Target, a nucleotidyl transferase AbiEii/AbiGii toxin family protein from Paenibacillus (possibly a single domain of it): MRKDIHIRQALATIIDAAGNNRWVLGGSSGLLLRGLQLPTEPNDIDLYCDDKDMLSIHRALQQFAIDDPELSESDIYRSTLSHYQIGQYRVELVGGFQISAHGCRYKTEVKNVLRHYSKAVDVGVNGLHQLVHIVPLAHELWFNALRDRSDRVELIVDAIRLSRIEHKKALTVIEQKNGFPKELIECVNGWINDQREGELEWTLKLSSGLPVVQ

Starting minibinder: SRWARIEPQVNRFLERQWPEERRRVGGLPDAHAFMANVRDAFRREFAGLTEAERFLARMTLFLKAKARQRREQ

All structures and binding outcomes here were predicted by computer, and none was measured.

## Design 1: positions 19, 21 and 43

The binder replacements P19→A, E21→Q and R43→E together improved predicted binding and were kept. Positions 19 and 21 in helix 1 and position 43 in helix 2 had no stable contact with the target before or after, although the pose shifted. Removing a helical proline or redistributing charge may have acted through the binder's fold, but no single replacement could be credited.

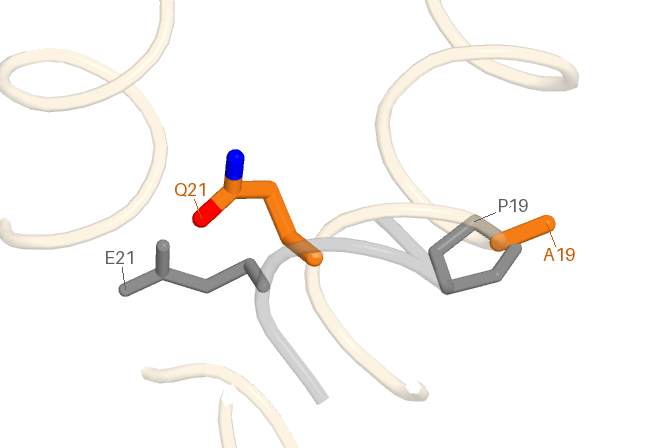
P19→A and E21→Q, with old side chains in gray and new ones in orange; target residues, blue in these close-ups, were too distant to be drawn here. The close-ups each come from a single predicted structure, whose polar contacts are dashed; a bond that most other predictions lack is treated as absent in the text.

## Design 2: positions 51, 56 and 59

With E51→H, L56→Y and M59→F, all in helix 3, the binder ranked far worse than the best design so far. L56 had rested against target L184 and C187, and M59 against target S150, V153 and W191, while E51 had no regular partner. The model could no longer place the binder reliably. The aromatic rings may have crowded this patch, though the individual effects were not separated.

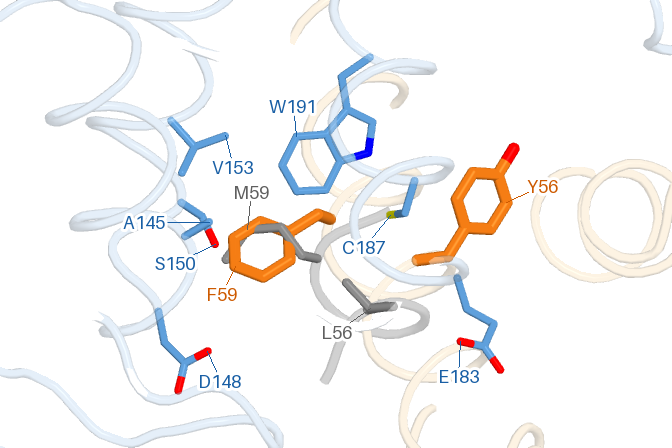
M59→F and L56→Y beside target residues including V153, C187 and W191.

## Design 3: position 60

T60→I was expected to hurt binding badly. The binder's threonine in helix 3 had formed a hydrogen bond with target W191, which isoleucine's hydrocarbon side chain cannot make. No dependable pose emerged, and T60 stayed.

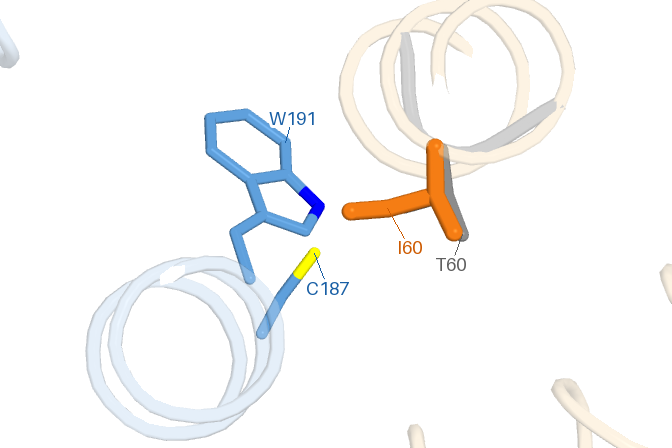
T60→I, overlaid on the earlier pose, with target C187 and W191.

## Design 4: positions 56, 62 and 63

Computed binding went down sharply with L56→N, F62→L and L63→R. In the binder's helix 3, L56 had contacted target L184 and C187, F62 had met S150, and L63 had covered V153, E154 and W191. The new pose was too uncertain to interpret. Losing so much nonpolar surface at once was a plausible cause, but no one replacement could be blamed.

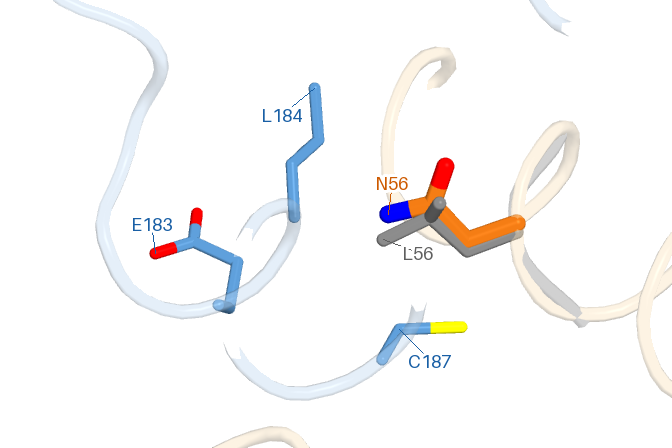
L56→N, overlaid on the earlier pose, with target E183, L184 and C187.

## Design 5: position 14

L14→F made the binder more likely to bind, by the model, and this became the best design so far. Neither side chain at this helix 1 position held a lasting target contact. The pose moved, however: binder H32 gained a hydrogen bond to target D151, binder E51 gained one to target H102, and binder F62 settled against D151. The larger ring may have helped indirectly by adjusting how the helices sat together.

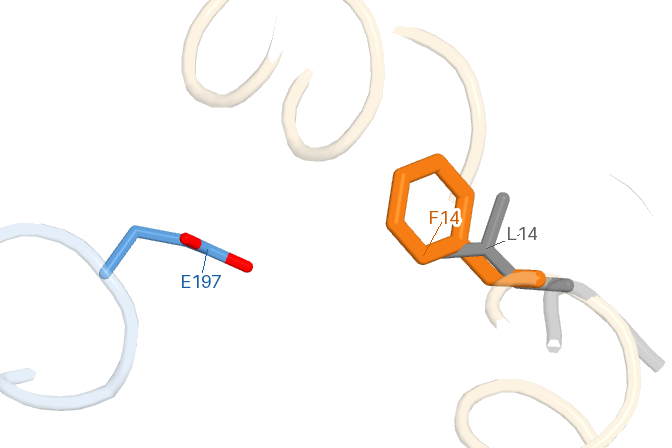
L14→F with target E197.

## Design 6: position 62

F62→W ranked worse and was dropped. The binder's phenylalanine had lain against target S150 and D151. Tryptophan stayed on S150 and hydrogen-bonded to its backbone, but left D151, and the binder's H32 and E51 hydrogen bonds disappeared. The new bond apparently did not repay the disturbance caused by a larger ring.

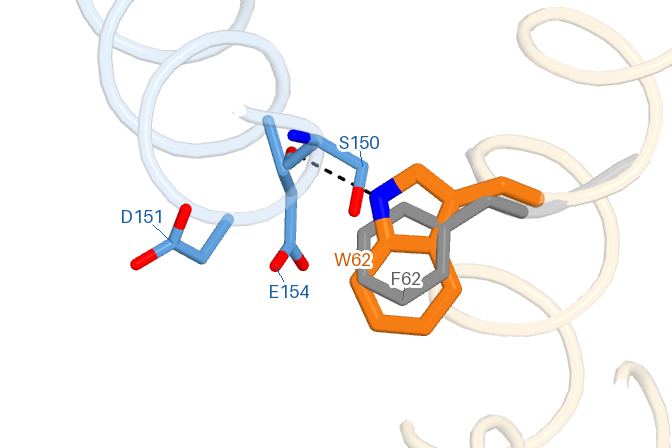
F62→W with target S150, D151 and E154.

## Design 7: position 63

Predicted binding was greatly reduced by L63→S. The binder's leucine had spanned target V153, E154 and W191, whereas serine reached only W191, albeit with a hydrogen bond. The pose shifted, giving binder F55 additional contacts but pulling M59 off target V153 and breaking the H32 and E51 hydrogen bonds. A small polar side chain seemed unable to replace leucine's nonpolar coverage.

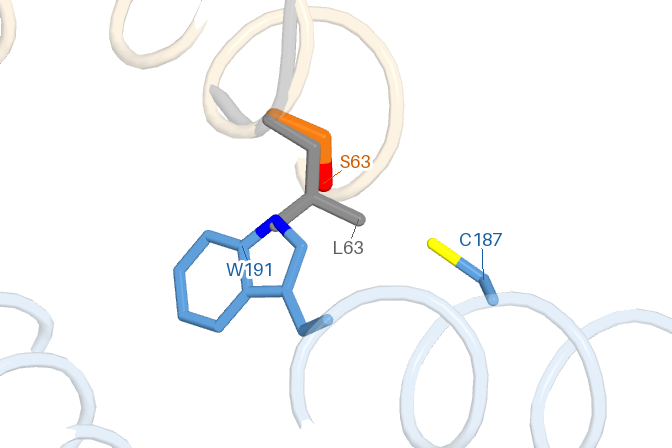
L63→S with target C187 and W191, the old binder overlaid on the new pose.

## Design 8: position 59

On its own, M59→F left the binder much less likely to bind, by the model. Phenylalanine retained methionine's contacts with target D148, S150, V153 and W191 and added A145. Nearby, though, binder F62 lost target D151 and binder L63 lost target V153. The E51 hydrogen bond also went, and binder R70 came close to the like-charged target R196. Flexible methionine probably fitted here without displacing its neighbors as the rigid ring did.

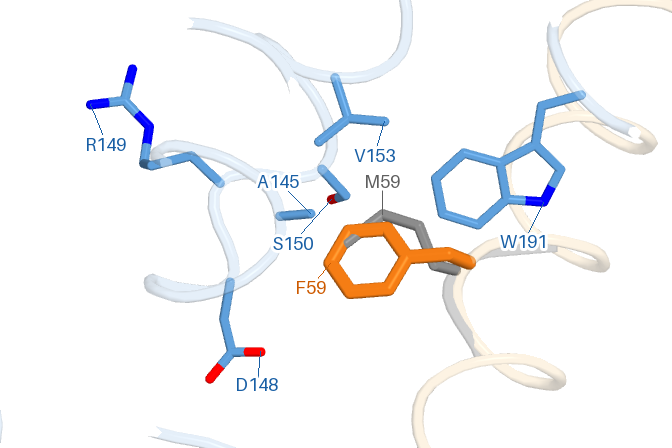
M59→F among target residues including A145, S150, V153 and W191.

## Design 9: position 60

T60→S ranked far below the best design so far. Serine preserved the hydrogen bond to target W191, while binder E51 lost its bond to target H102 and binder E53 moved away from the like-charged target E183. These changes did not explain so large a drop. Taken with the isoleucine result, it suggested that both threonine's hydroxyl and its compact branched shape mattered.

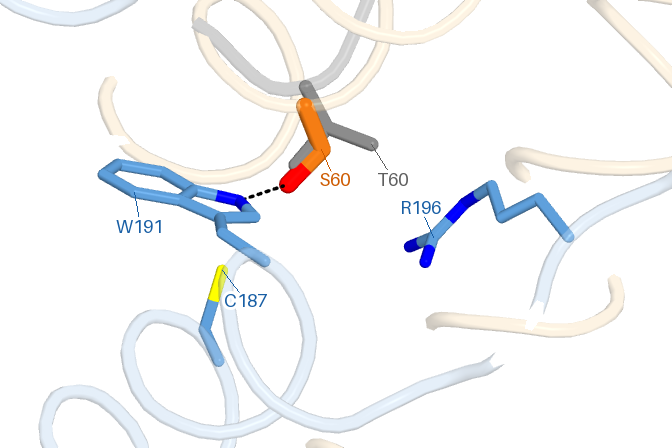
T60→S with target C187, W191 and R196.

## Design 10: position 7

E7→F, in helix 1, was expected to hurt considerably. The binder's glutamate had formed a salt bridge with target R196, and phenylalanine found no consistent partner. Losing that charge pair was the likely cost, and relief of the repulsion between binder E53 and target E183 did not offset it.

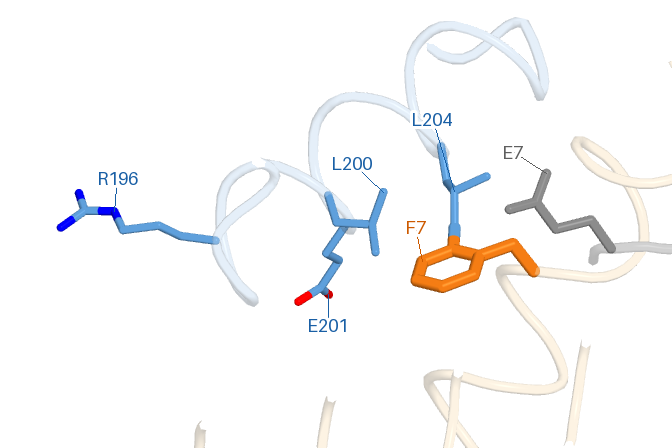
E7→F with target R196, L200, E201 and L204.

## Design 11: position 64

With K64→G, computed binding fell steeply. The binder's lysine had only grazed target E197, and glycine just brushed target W202; binder E51 also lost its hydrogen bond. Such marginal contacts explained little. Glycine may have loosened this stretch of helix 3.

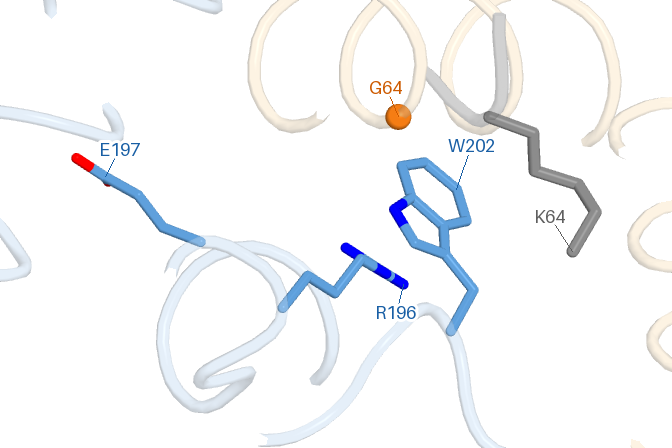
K64→G with target R196, E197 and W202.

## Design 12: position 66

K66→Y greatly reduced predicted binding. The binder's lysine in helix 3 had leaned on target E154, in an acidic region that included D151. With tyrosine, the model found no convincing placement. A flexible, positive side chain presumably suited this surface better than a neutral ring.

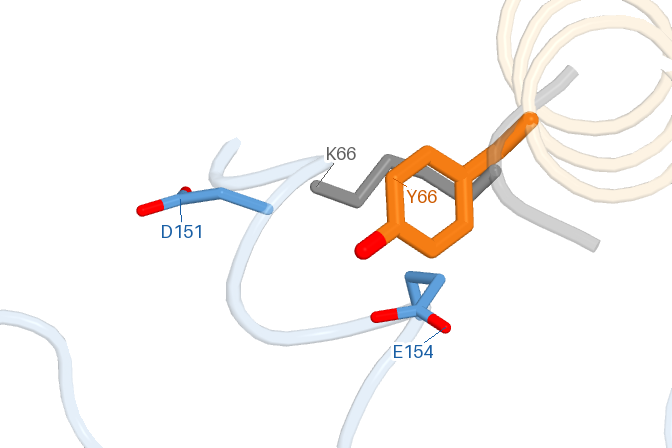
K66→Y with target D151 and E154.

## Design 13: positions 7, 51 and 53

The combination E7→D, E51→A and E53→D ranked much worse. The binder lost its position 7 salt bridge to target R196, its position 51 hydrogen bond to target H102, and the contact between L56 and target E183. Position 53 no longer approached E183, and binder R2 formed a salt bridge there, but this did not compensate. Aspartate may have been too short to reach R196, although its share of the loss was unknown.

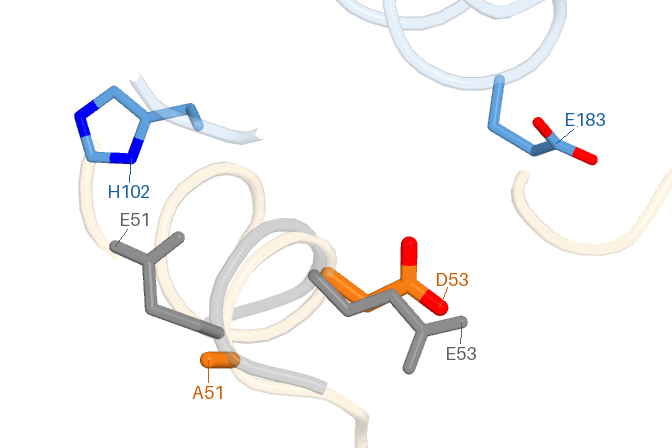
E53→D and E51→A with target H102 and E183.

## Design 14: position 56

L56→G improved predicted binding and gave the new best design so far. The binder's leucine had pressed against target E183, L184 and C187, while glycine only skimmed L184, C187 and W191. Binder A52 now contacted target P181, F55 reached target L146, and E51 traded its hydrogen bond to target H102 for a packing contact. Removing the side chain probably let this part of helix 3 sit more snugly, outweighing glycine's usual cost to a helix.

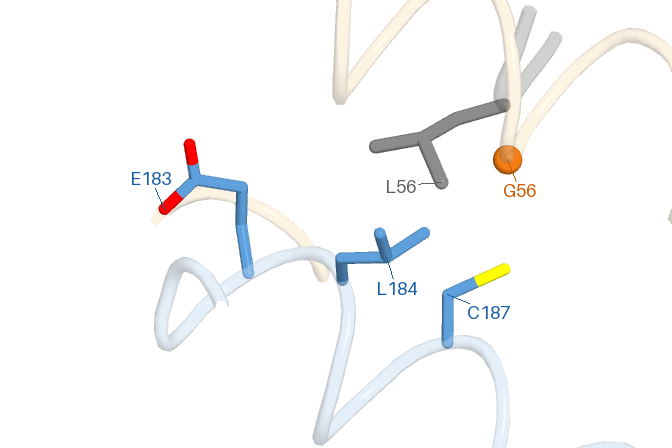
L56→G with target E183, L184 and C187.

## Design 15: positions 3, 55 and 63

After W3→H, F55→H and L63→K, the binder was far less likely to bind, by the model. W3 in helix 1 had covered target E183, E186 and C187; F55 had lain among H102, A145, L146 and L184; and L63 had spanned V153, E154 and W191. The binder adopted a different pose, with H3 lacking a stable partner, H55 hydrogen-bonded to target D51 and T80, and K63 paired with target E70. Making these nonpolar anchors polar together appeared to forfeit the original site.

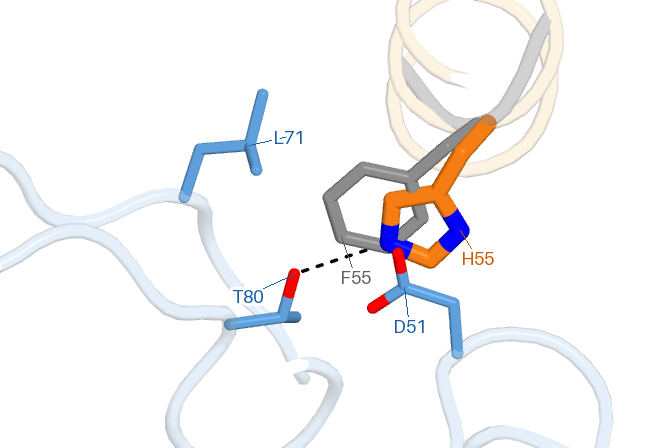
F55→H with target D51, L71 and T80, the old binder overlaid on the new pose.

## Design 16: position 71

R71→K left predicted binding essentially unchanged, and arginine was retained. Neither residue engaged the target consistently from the end of helix 3, so exchanging one positive side chain for another plausibly mattered little.

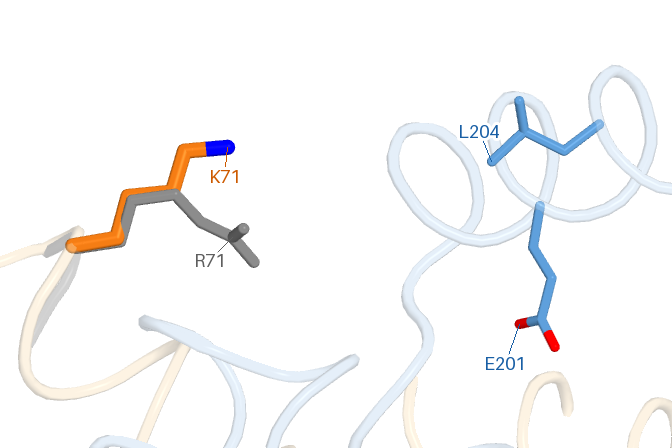
R71→K with target E201 and L204.

## Design 17: positions 55, 56 and 70

Computed binding went far down with F55→A, G56→S and R70→F, and no reliable pose remained. The replacements removed the binder's ring from target H102, A145, L146 and L184, added a side chain near L184 and C187, and eliminated the partner in salt bridges to target E154 and D158. Any of these could have contributed.

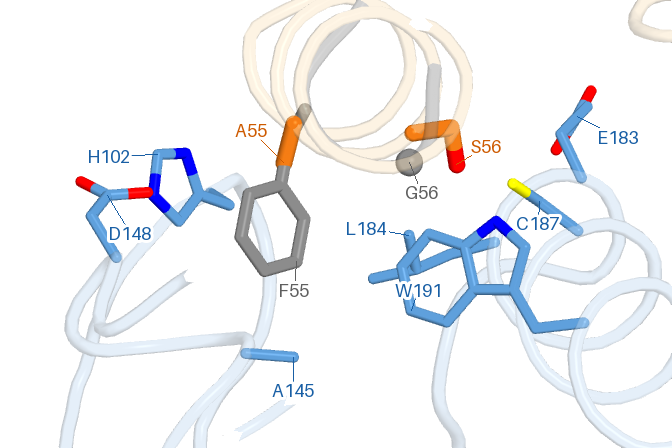
F55→A and G56→S among target residues including H102, A145, L184 and C187.

## The final design

Design 14 was the best overall, carrying L14→F, P19→A, E21→Q, R43→E and L56→G. It ranked far better than the starting binder, with a confidently predicted interface.

Final sequence: SRWARIEPQVNRFFERQWAEQRRRVGGLPDAHAFMANVRDAFEREFAGLTEAERFGARMTLFLKAKARQRREQ

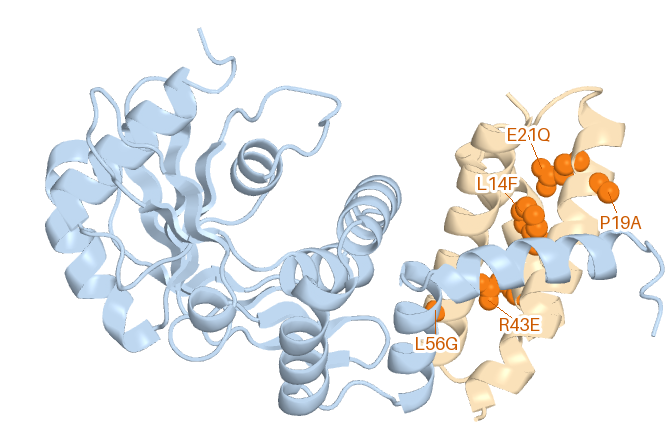
The final complex, with the target pale blue, the binder pale orange and side chains that differ from the start as orange spheres.

## What the predictions favored

The binder's helix 3 carried most of the interface. The predictions favored flexible M59 and nonpolar L63 against target V153 and W191, threonine specifically at 60 for its hydrogen bond to W191, and phenylalanine at 62 against S150 and D151. Glycine was preferred to leucine at 56, opposite target L184 and C187. Binder F55 beside target A145, L146 and L184, and W3 beside E186 and C187, also looked like anchors, though they were replaced only in combinations.

Around this core, positive K66 and R70 complemented the target's acidic D151, E154 and D158, and binder H32 hydrogen-bonded to D151; of these, only K66 was tested alone. Glutamate at binder position 7 was favored too, although its salt bridge to target R196 was not evident in the final model.

The results argued against rings at binder positions 59 and 66, a larger ring at 62, serine at 60 or 63, isoleucine at 60, and glycine at 64. Added contacts at a replaced residue did not ensure better predicted binding. The gains came from positions away from the interface and from removing one side chain within it, apparently by changing how the whole binder sat on the target.